# Side-chain changes in a nanobody against an *Enhygromyxa salina* heme NO binding protein

Target, the heme NO binding protein: MRHTRAVVPSIRAIQIEHSLRALELVAVGEHERALDRMRPESLARIREARRFEWLPVALDVELTEAVADEFGPAVAAARSRQSLGHSTRTTLLRPFIDGVIKLFGLDPSSMFRQVPLGWNAIYRNAGRMRYEVSAGSDRALIYEEVPVVILGSRVYLDAIAAALHSLFDLCKVDGEIEVAEIDPSRARVELRVTWG

Starting nanobody, numbered sequentially along its chain: QVQLQESGGGLVQAGGSLRLSCAKSGRDFRIKSMGWFRQAPGKEREFVAAIDSLYDDTNYADSVKGRFTILRDKGMNTAYLQMNSLEPEDTAVYYCAASSYLRLRLSRVDFWGQGTQVTVSS

A model of the two together, with the target as the first chain:
Amino acid sequence: MRHTRAVVPSIRAIQIEHSLRALELVAVGEHERALDRMRPESLARIREARRFEWLPVALDVELTEAVADEFGPAVAAARSRQSLGHSTRTTLLRPFIDGVIKLFGLDPSSMFRQVPLGWNAIYRNAGRMRYEVSAGSDRALIYEEVPVVILGSRVYLDAIAAALHSLFDLCKVDGEIEVAEIDPSRARVELRVTWG
Amino acid sequence: QVQLQESGGGLVQAGGSLRLSCAKSGRDFRIKSMGWFRQAPGKEREFVAAIDSLYDDTNYADSVKGRFTILRDKGMNTAYLQMNSLEPEDTAVYYCAASSYLRLRLSRVDFWGQGTQVTVSS
């Protein structure tokens, strides 16, 4: 039987691995309660994946929502921030981060301008990011072509914003990233970025 | 508090069709699955069909496969059960169920509807 195969929004398996590691750190002995909310086949798929394999992003949405459902949005945000922070210090993103620092410097502007490239290292077929600085110095990350599976999860969108906060941590700058606008008709999300 | 309200029950002749609807109302609870259970007089409440909000996975009891179809709207505010080729053995009170788990099981139901009677005559 033939299938029409849709383009699947995808994420690197190693990023989900970092998210599972982060869950153990933020949930301190209780992480299995969130995993019990997940489908057994989803956990199996994640555990069997090769480190750089592309997995459906729905698996990461499921995990993120399970954490939020079990432990609340603050723990979910802390997990996501810890997870991407770990990625910036290890194989997935460290070489990219080192390159940005060498060419452009260790500051939020340099990091956020390169987010579109960092996004593509983690996600595939999952929309695109661009960084804008408008008149008046307003700063935003514009997330376009947002897949339905992501657009339908406010928890996951907030988790993306929380993860990106780790770039402020890397730069040792106090800042804020938050979901400012969701436009479902255009499959578009605006993340407001502020510091200084 | 989430509230579930069924509609569409009634009396139908064997071989006929009915469509049940379940409307969800209430605040700030993330429903991951909705579905239907049924209870015939003198019997235990049993699973009929379920659909999840993330994967659109559908699951059916063996006794209804091929005859019943579960559907939902985009927001998981309404679930529908299309019931075709109805048999007298389908006679029961049908209960809408909602869960914060993707896989709907009797032990994981967070909210129940009041039930709607379906009666299939010979």
């Amino acid at each position: 039987m033939r299938h029409t195969r849709a383009v699947v929004p995808s994420i690197r398996a190693i990023q989900i691995e970092h998210s599972l590691r982060a869950l153990e750190l933020v949930a301190v002995g209780e992480h299995e309660r969130a995993l019990d909310r997940m489908r057994p086949e989803s956990l199996a798929r994640i555990r069997e994946a090769r480190r750089f394999e592309w997995l459906p992003v729905a698996l990461d949405v499921e995990l993120t929502e399970a954490v939020a459902d079990e432990f609340g949005p603050a723990v979910a945000a802390a997990r996501s921030r810890q997870s991407l922070g770990h990625s910036t210090r290890t194989t997935l993103l460290r070489p990219f981060i080192d390159g940005v620092i060498k060419l452009f410097g260790l500051d939020p502007s340099s990091m956020f301008r390169q987010v579109p490239l960092g996004w593509n290292a983690i996600y595939r077929n999952a929309g695109r990011m661009r960084y804008e600085v408008s008149a008046g110095s307003d700063r935003a990350l514009i997330y376009e072509e947002v897949p339905v599976v992501i657009l339908g999860s406010r928890v996951y969108l907030d988790a993306i914003a929380a993860a990106l906060h780790s770039l402020f941590d890397l730069c040792k700058v106090d800042g804020e990233i938050e979901v400012a606008e969701i436009d479902p008709s255009r499959a578009r999300v605006e993340l407001r970025v502020t510091w200084g | 508090q989430v509230q579930l309200q069924e509609s569409g029950g009634g009396l139908v002749q064997a071989g006929g069709s009915l469509r049940l609807s379940c409307a969800k109302s209430g605040r700030d609870f993330r429903i991951k699955s909705m579905g239907w259970f049924r209870q015939a007089p003198g019997k235990e409440r049993e699973f009929v069909a379920a659909i999840d909000s993330l994967y659109d996975d559908t699951n059916y009891a063996d006794s209804v496969k091929g005859r019943f179809t579960i559907l939902r709207d985009k927001g998981m505010n309404t679930a529908y059960l299309q019931m075709n080729s109805l048999e007298p053995e389908d006679t029961a009170v049908y209960y809408c169920a909602a869960s914060s788990y993707l896989r709907l099981r009797l032990s994981r139901v967070d909210f129940w509807g009041q039930g709607t009677q379906v009666t299939v005559s010979s």

All structures and effects on binding described here were computed, not measured, and reflect how a structure prediction model scored each interface.

## L102F

The L102F candidate underperformed the starting design by a wide margin in silico. In the binder's CDR3, Leu102 had packed against the target's Arg39 and Glu62, but with phenylalanine no reliable pose emerged. The larger, more rigid ring may have been hard to accommodate in this background.

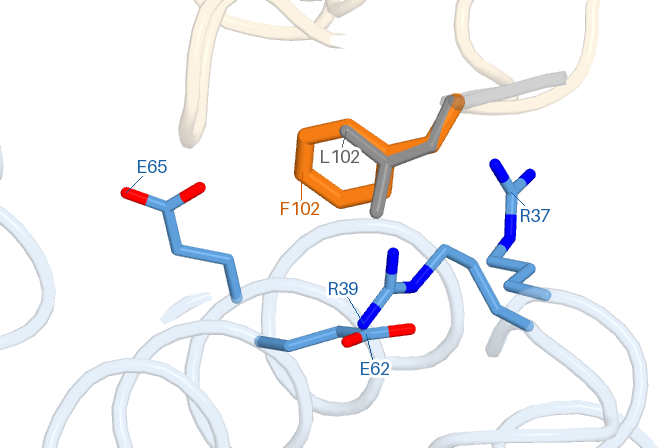
L102F overlaid on the earlier pose near target Arg37, Arg39, Glu62 and Glu65, with the old side chain gray, the new one orange and target residues blue. Throughout, dashed lines are the polar contacts of just the one model drawn; the text follows the consensus of the predictions, so the two can differ.

## L102G and R103L

Together, L102G and R103L were far inferior by the score, and the binder could not be placed with confidence. Glycine removed the side chain resting on target Arg39 and Glu62, while leucine could not replace the salt bridge from binder Arg103 to target Glu41. Either loss could have been responsible.

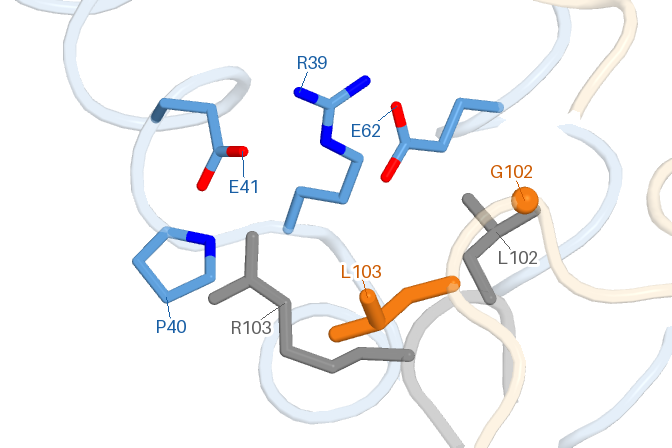
L102G and R103L with target Arg39, Pro40, Glu41 and Glu62.

## L54S

L54S, in CDR2, also underperformed heavily in silico. Binder Leu54 had lain against Glu62 on a target helix, and the serine variant had no dependable pose. A small polar residue probably offered too little nonpolar surface to cover that site.

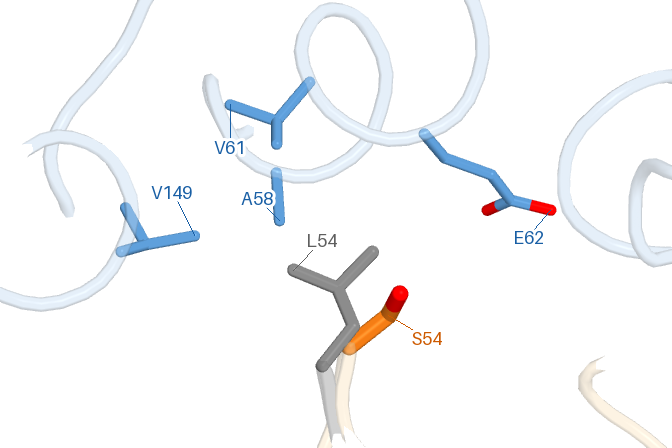
L54S overlaid on the earlier pose beside target Ala58, Val61, Glu62 and Val149.

## T58P and L102F

Combining T58P with L102F gave a candidate superior to the start by the score, and it became the best design so far. Binder Phe102 packed against target Met38 and Glu62, where leucine had met Arg39 and Glu62, and formed a main-chain hydrogen bond with Arg37. Binder Tyr55, Tyr101 and Arg103 gained packing against target Leu59, Asp36 and Pro40, respectively, although binder Arg30 lost its salt bridge to Asp69.

Binder position 58 made no lasting contact as threonine or proline. Since L102F alone had fared poorly, proline may have helped indirectly by restricting the backbone near CDR2, but it was never tested alone.

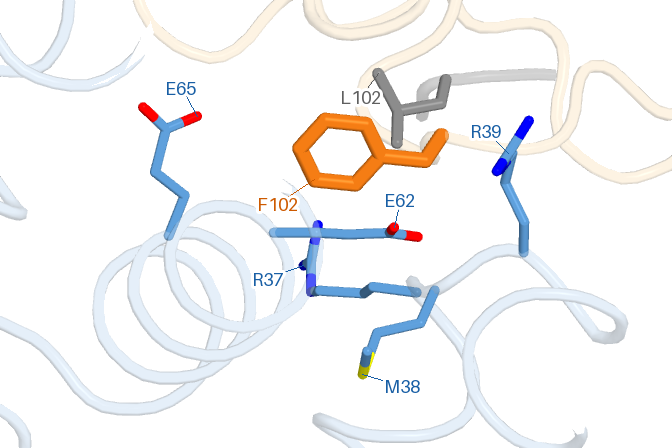
L102F with target Arg37, Met38, Arg39, Glu62 and Glu65.

## F29S and D56N

The candidate carrying F29S in CDR1 and D56N in CDR2 outperformed the best design so far in silico, and both changes were kept. Neither position touched the target consistently before or after, and binder Tyr55 lost its packing on target Leu59, so the contacts did not explain the gain. Removing a negative charge near an acidic surface might have helped.

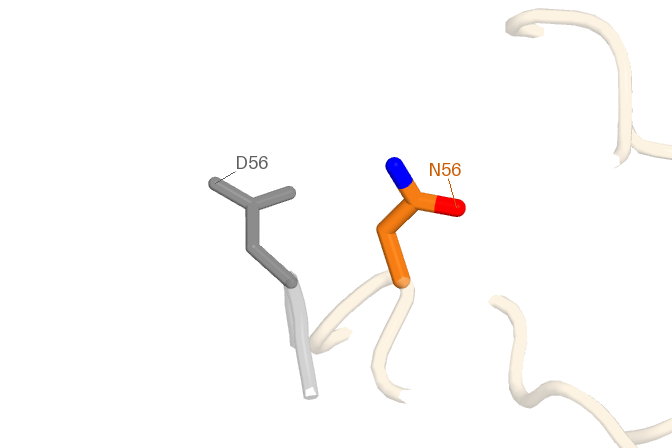
D56N, with no target residue close enough to be drawn.

## S33T

By the score, S33T was superior, and it was carried forward. Neither serine nor threonine at this CDR1 position held a contact with the target, but binder Arg105 gained a hydrogen bond to the backbone of target Asp36. The branched threonine may have steadied the neighbouring loops.

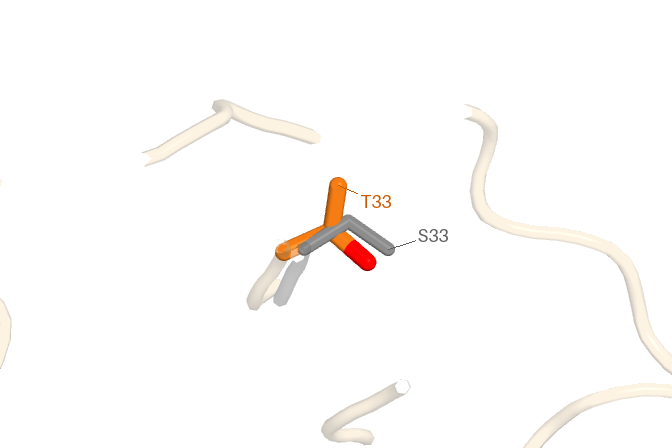
S33T, with no target residue within drawing range.

## D57E and R105K

D57E with R105K scored about level with the best design so far and was not adopted. Binder Glu57 retained the salt bridge that aspartate had made with target Arg39, suggesting that either acid could reach it. Lys105 lost both the salt bridge and the backbone hydrogen bond that Arg105 had made with target Asp36, at no evident net cost in this pairing.

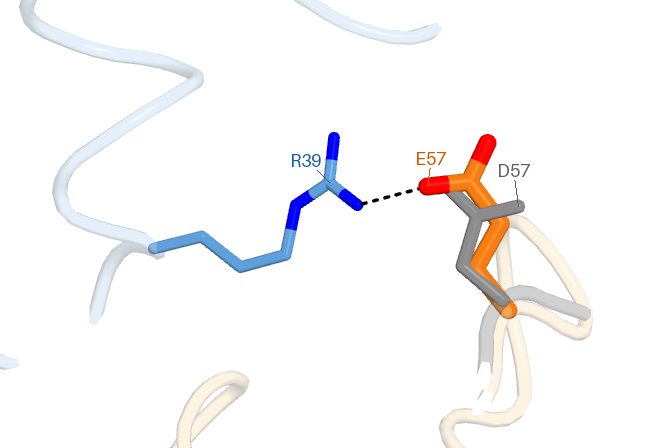
D57E beside target Arg39.

## T33S and R105K

When R105K was paired with the reversion T33S, the candidate underperformed in silico. Lys105 again failed to engage target Asp36, and binder Phe102 lost packing on Met38 and Glu65, although binder Ser100 gained a backbone hydrogen bond to target Arg37. Because threonine had helped on its own and R105K had appeared in a neutral pair, the reversion was the likelier cause.

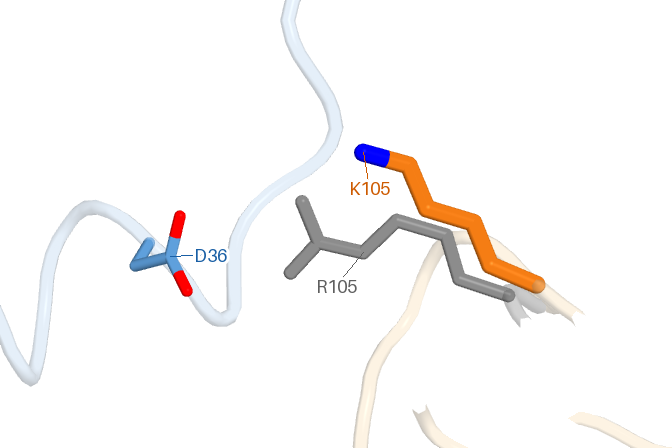
R105K beside target Asp36.

## Y55V

Y55V proved far inferior by the score. Binder Tyr55 had packed against target Arg39, Ala58 and Glu62 and hydrogen-bonded to both Glu62 and the Ala58 backbone, whereas valine only grazed Glu41. The binder shifted, and its Lys32 and Arg30 lost their contacts with target Glu65 and Asp69, respectively. New contacts, including a hydrogen bond from binder Tyr101 to target Glu70, evidently did not compensate.

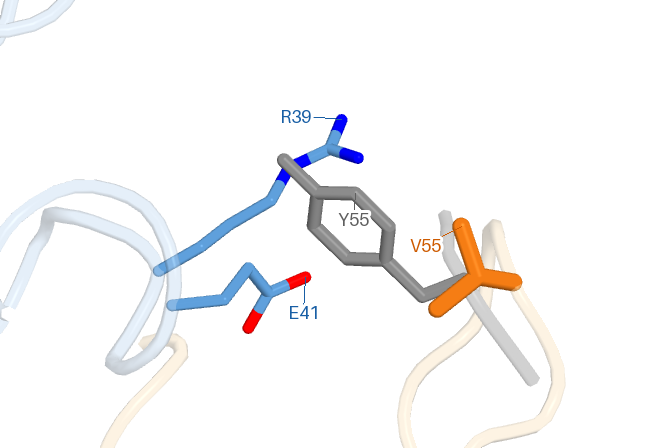
Y55V near target Arg39 and Glu41, with the old binder overlaid on the new pose.

## R103T

In silico, R103T fell well short of the best design so far. Binder Arg103 had lain along target Pro40 and formed a salt bridge with Glu41. Threonine, short and uncharged, merely brushed Met38 and Arg39, and the adjacent binder Phe102 lost its packing on Met38. Both the reach and the charge of arginine probably mattered.

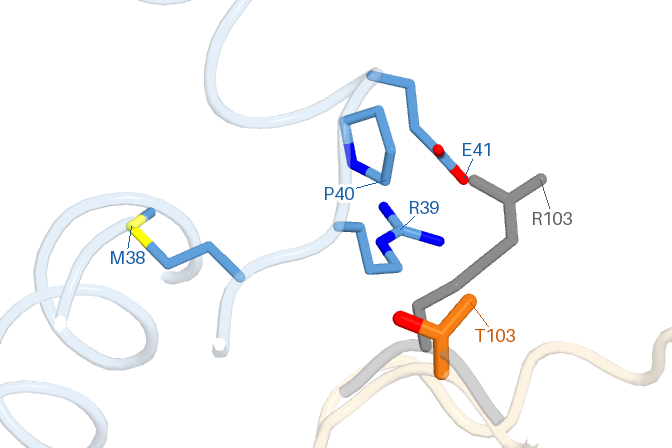
R103T with target Met38, Arg39, Pro40 and Glu41.

## D57S and V109D

The score placed D57S with V109D far below the best design so far. Serine gave up the salt bridge to target Arg39, while binder position 109 made no stable contact in either form. Binder Arg103 switched from target Glu41 to Asp36, and binder Arg105 lost its backbone hydrogen bond there. The missing acid was a plausible cause, but the new charge in CDR3 could also have disturbed that loop.

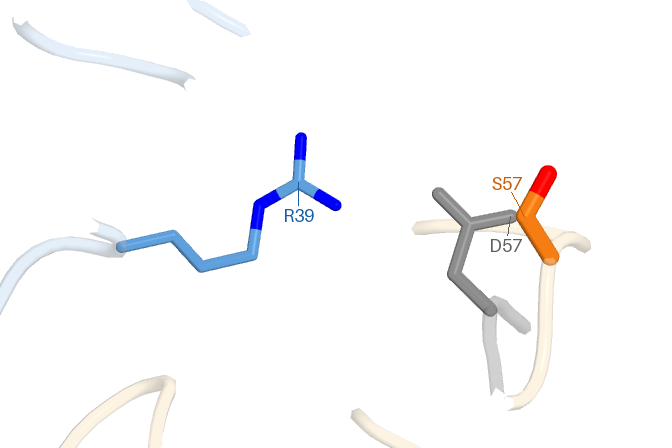
D57S beside target Arg39.

## Y55A

Y55A underperformed severely in silico. Alanine kept none of the tyrosine's packing or hydrogen bonds, and the pose moved again, separating binder Lys32 from target Glu65 and binder Arg30 from Asp69. Binder Leu54 now met target Arg39, and binder Tyr101 met Glu70. That two small replacements both displaced the binder suggested that Tyr55 anchored its orientation.

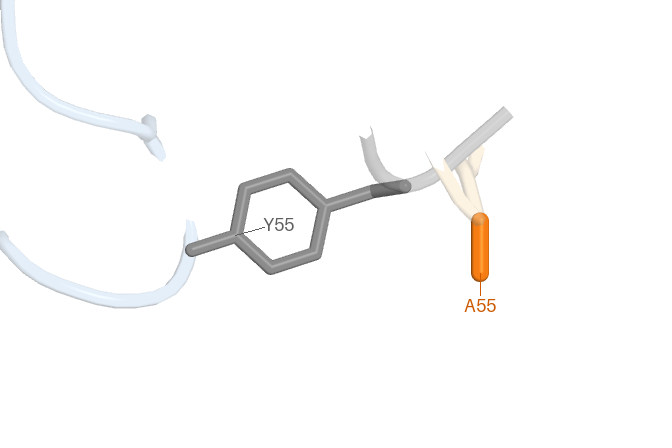
Y55A, with the old binder overlaid on the new pose and no target residue near enough to be drawn.

## K32E and Y55F

The candidate with K32E and Y55F was much inferior by the score and yielded no trustworthy pose. Binder Lys32 had formed salt bridges with target Glu65 and Asp69, which would be expected to repel a glutamate. Phenylalanine kept the ring at position 55 but lacked the hydroxyl for hydrogen bonding. The two effects could not be separated.

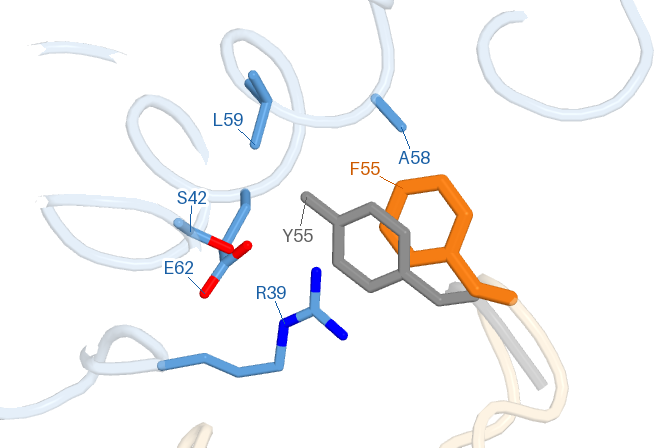
Y55F overlaid on the earlier pose among target Arg39, Ser42, Ala58, Leu59 and Glu62.

## Y101G and R103N

Y101G with R103N underperformed markedly in silico. Binder Tyr101 had covered target Asp36 and Arg37, whereas glycine made only marginal contact with Arg37. Asn103 traded arginine's contacts with target Pro40 and Glu41 for hydrogen bonds to the backbone of Asp36 and Met38. The salt bridge from binder Asp57 to target Arg39 also disappeared, and binder Arg108 came close to the like-charged Arg37. The new hydrogen bonds apparently could not offset these costs.

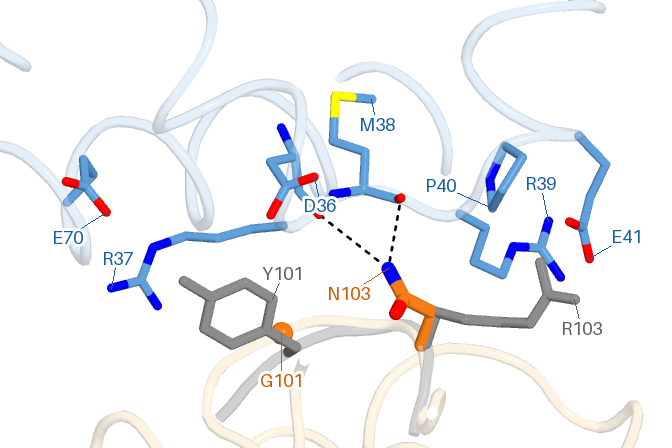
Y101G and R103N with target Asp36, Arg37, Met38, Pro40 and Glu41.

## R108P

R108P was far inferior by the score, leaving the binder without a well-defined pose. Binder Arg108 had formed a salt bridge with target Asp36. Proline both removed that charge and constrained the CDR3 backbone, so the loop's shape may have suffered as well.

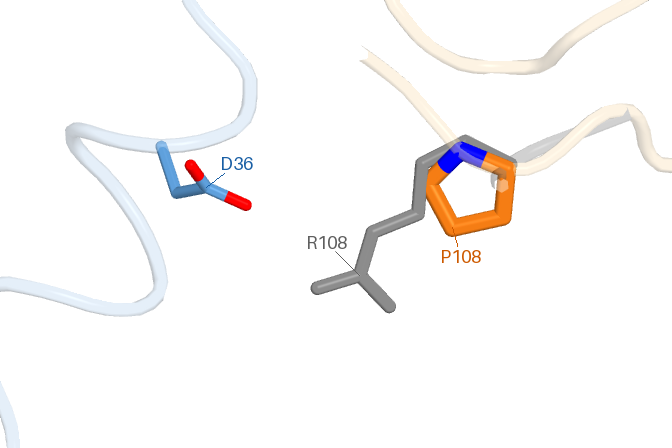
R108P overlaid on the earlier pose beside target Asp36.

## The resulting design

The best design overall carried F29S, S33T, D56N, T58P and L102F. It far outperformed the start in silico, and its interface was predicted with confidence.

Final sequence: QVQLQESGGGLVQAGGSLRLSCAKSGRDSRIKTMGWFRQAPGKEREFVAAIDSLYNDPNYADSVKGRFTILRDKGMNTAYLQMNSLEPEDTAVYYCAASSYFRLRLSRVDFWGQGTQVTVSS

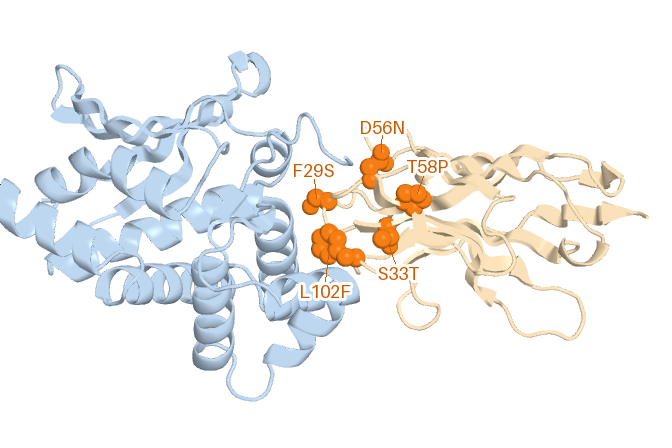
The final complex, with the target pale blue, the binder pale orange and the side chains that differ from the start as orange spheres.

## What the predictions favored

In CDR2, the predictions favored tyrosine at binder position 55, packing and hydrogen-bonding at target Ala58 and Glu62, beside a leucine at 54 covering Ala58, Val61 and Glu62. In CDR3, they favored Arg103 reaching across target Pro40 to Glu41 and Arg108 pairing with Asp36. Phe102 fitted against target Arg37, Met38, Glu62 and Glu65, but was favorable only in designs that also carried Pro58. Thr33 helped without direct contact.

Support was less direct for binder Lys32 facing target Glu65 and Asp69, an acid at 57 facing Arg39, and Tyr101 over Asp36 and Arg37, since these were altered only in pairs. Binder Arg105 appeared more tolerant of replacement.

Overall, the modelled surface suited basic residues opposite its acids and bulky side chains around Glu62. The changes to avoid were small residues at binder positions 54, 55 and 103, proline at 108 and, probably, a negative charge at 32 or the loss of one at 57.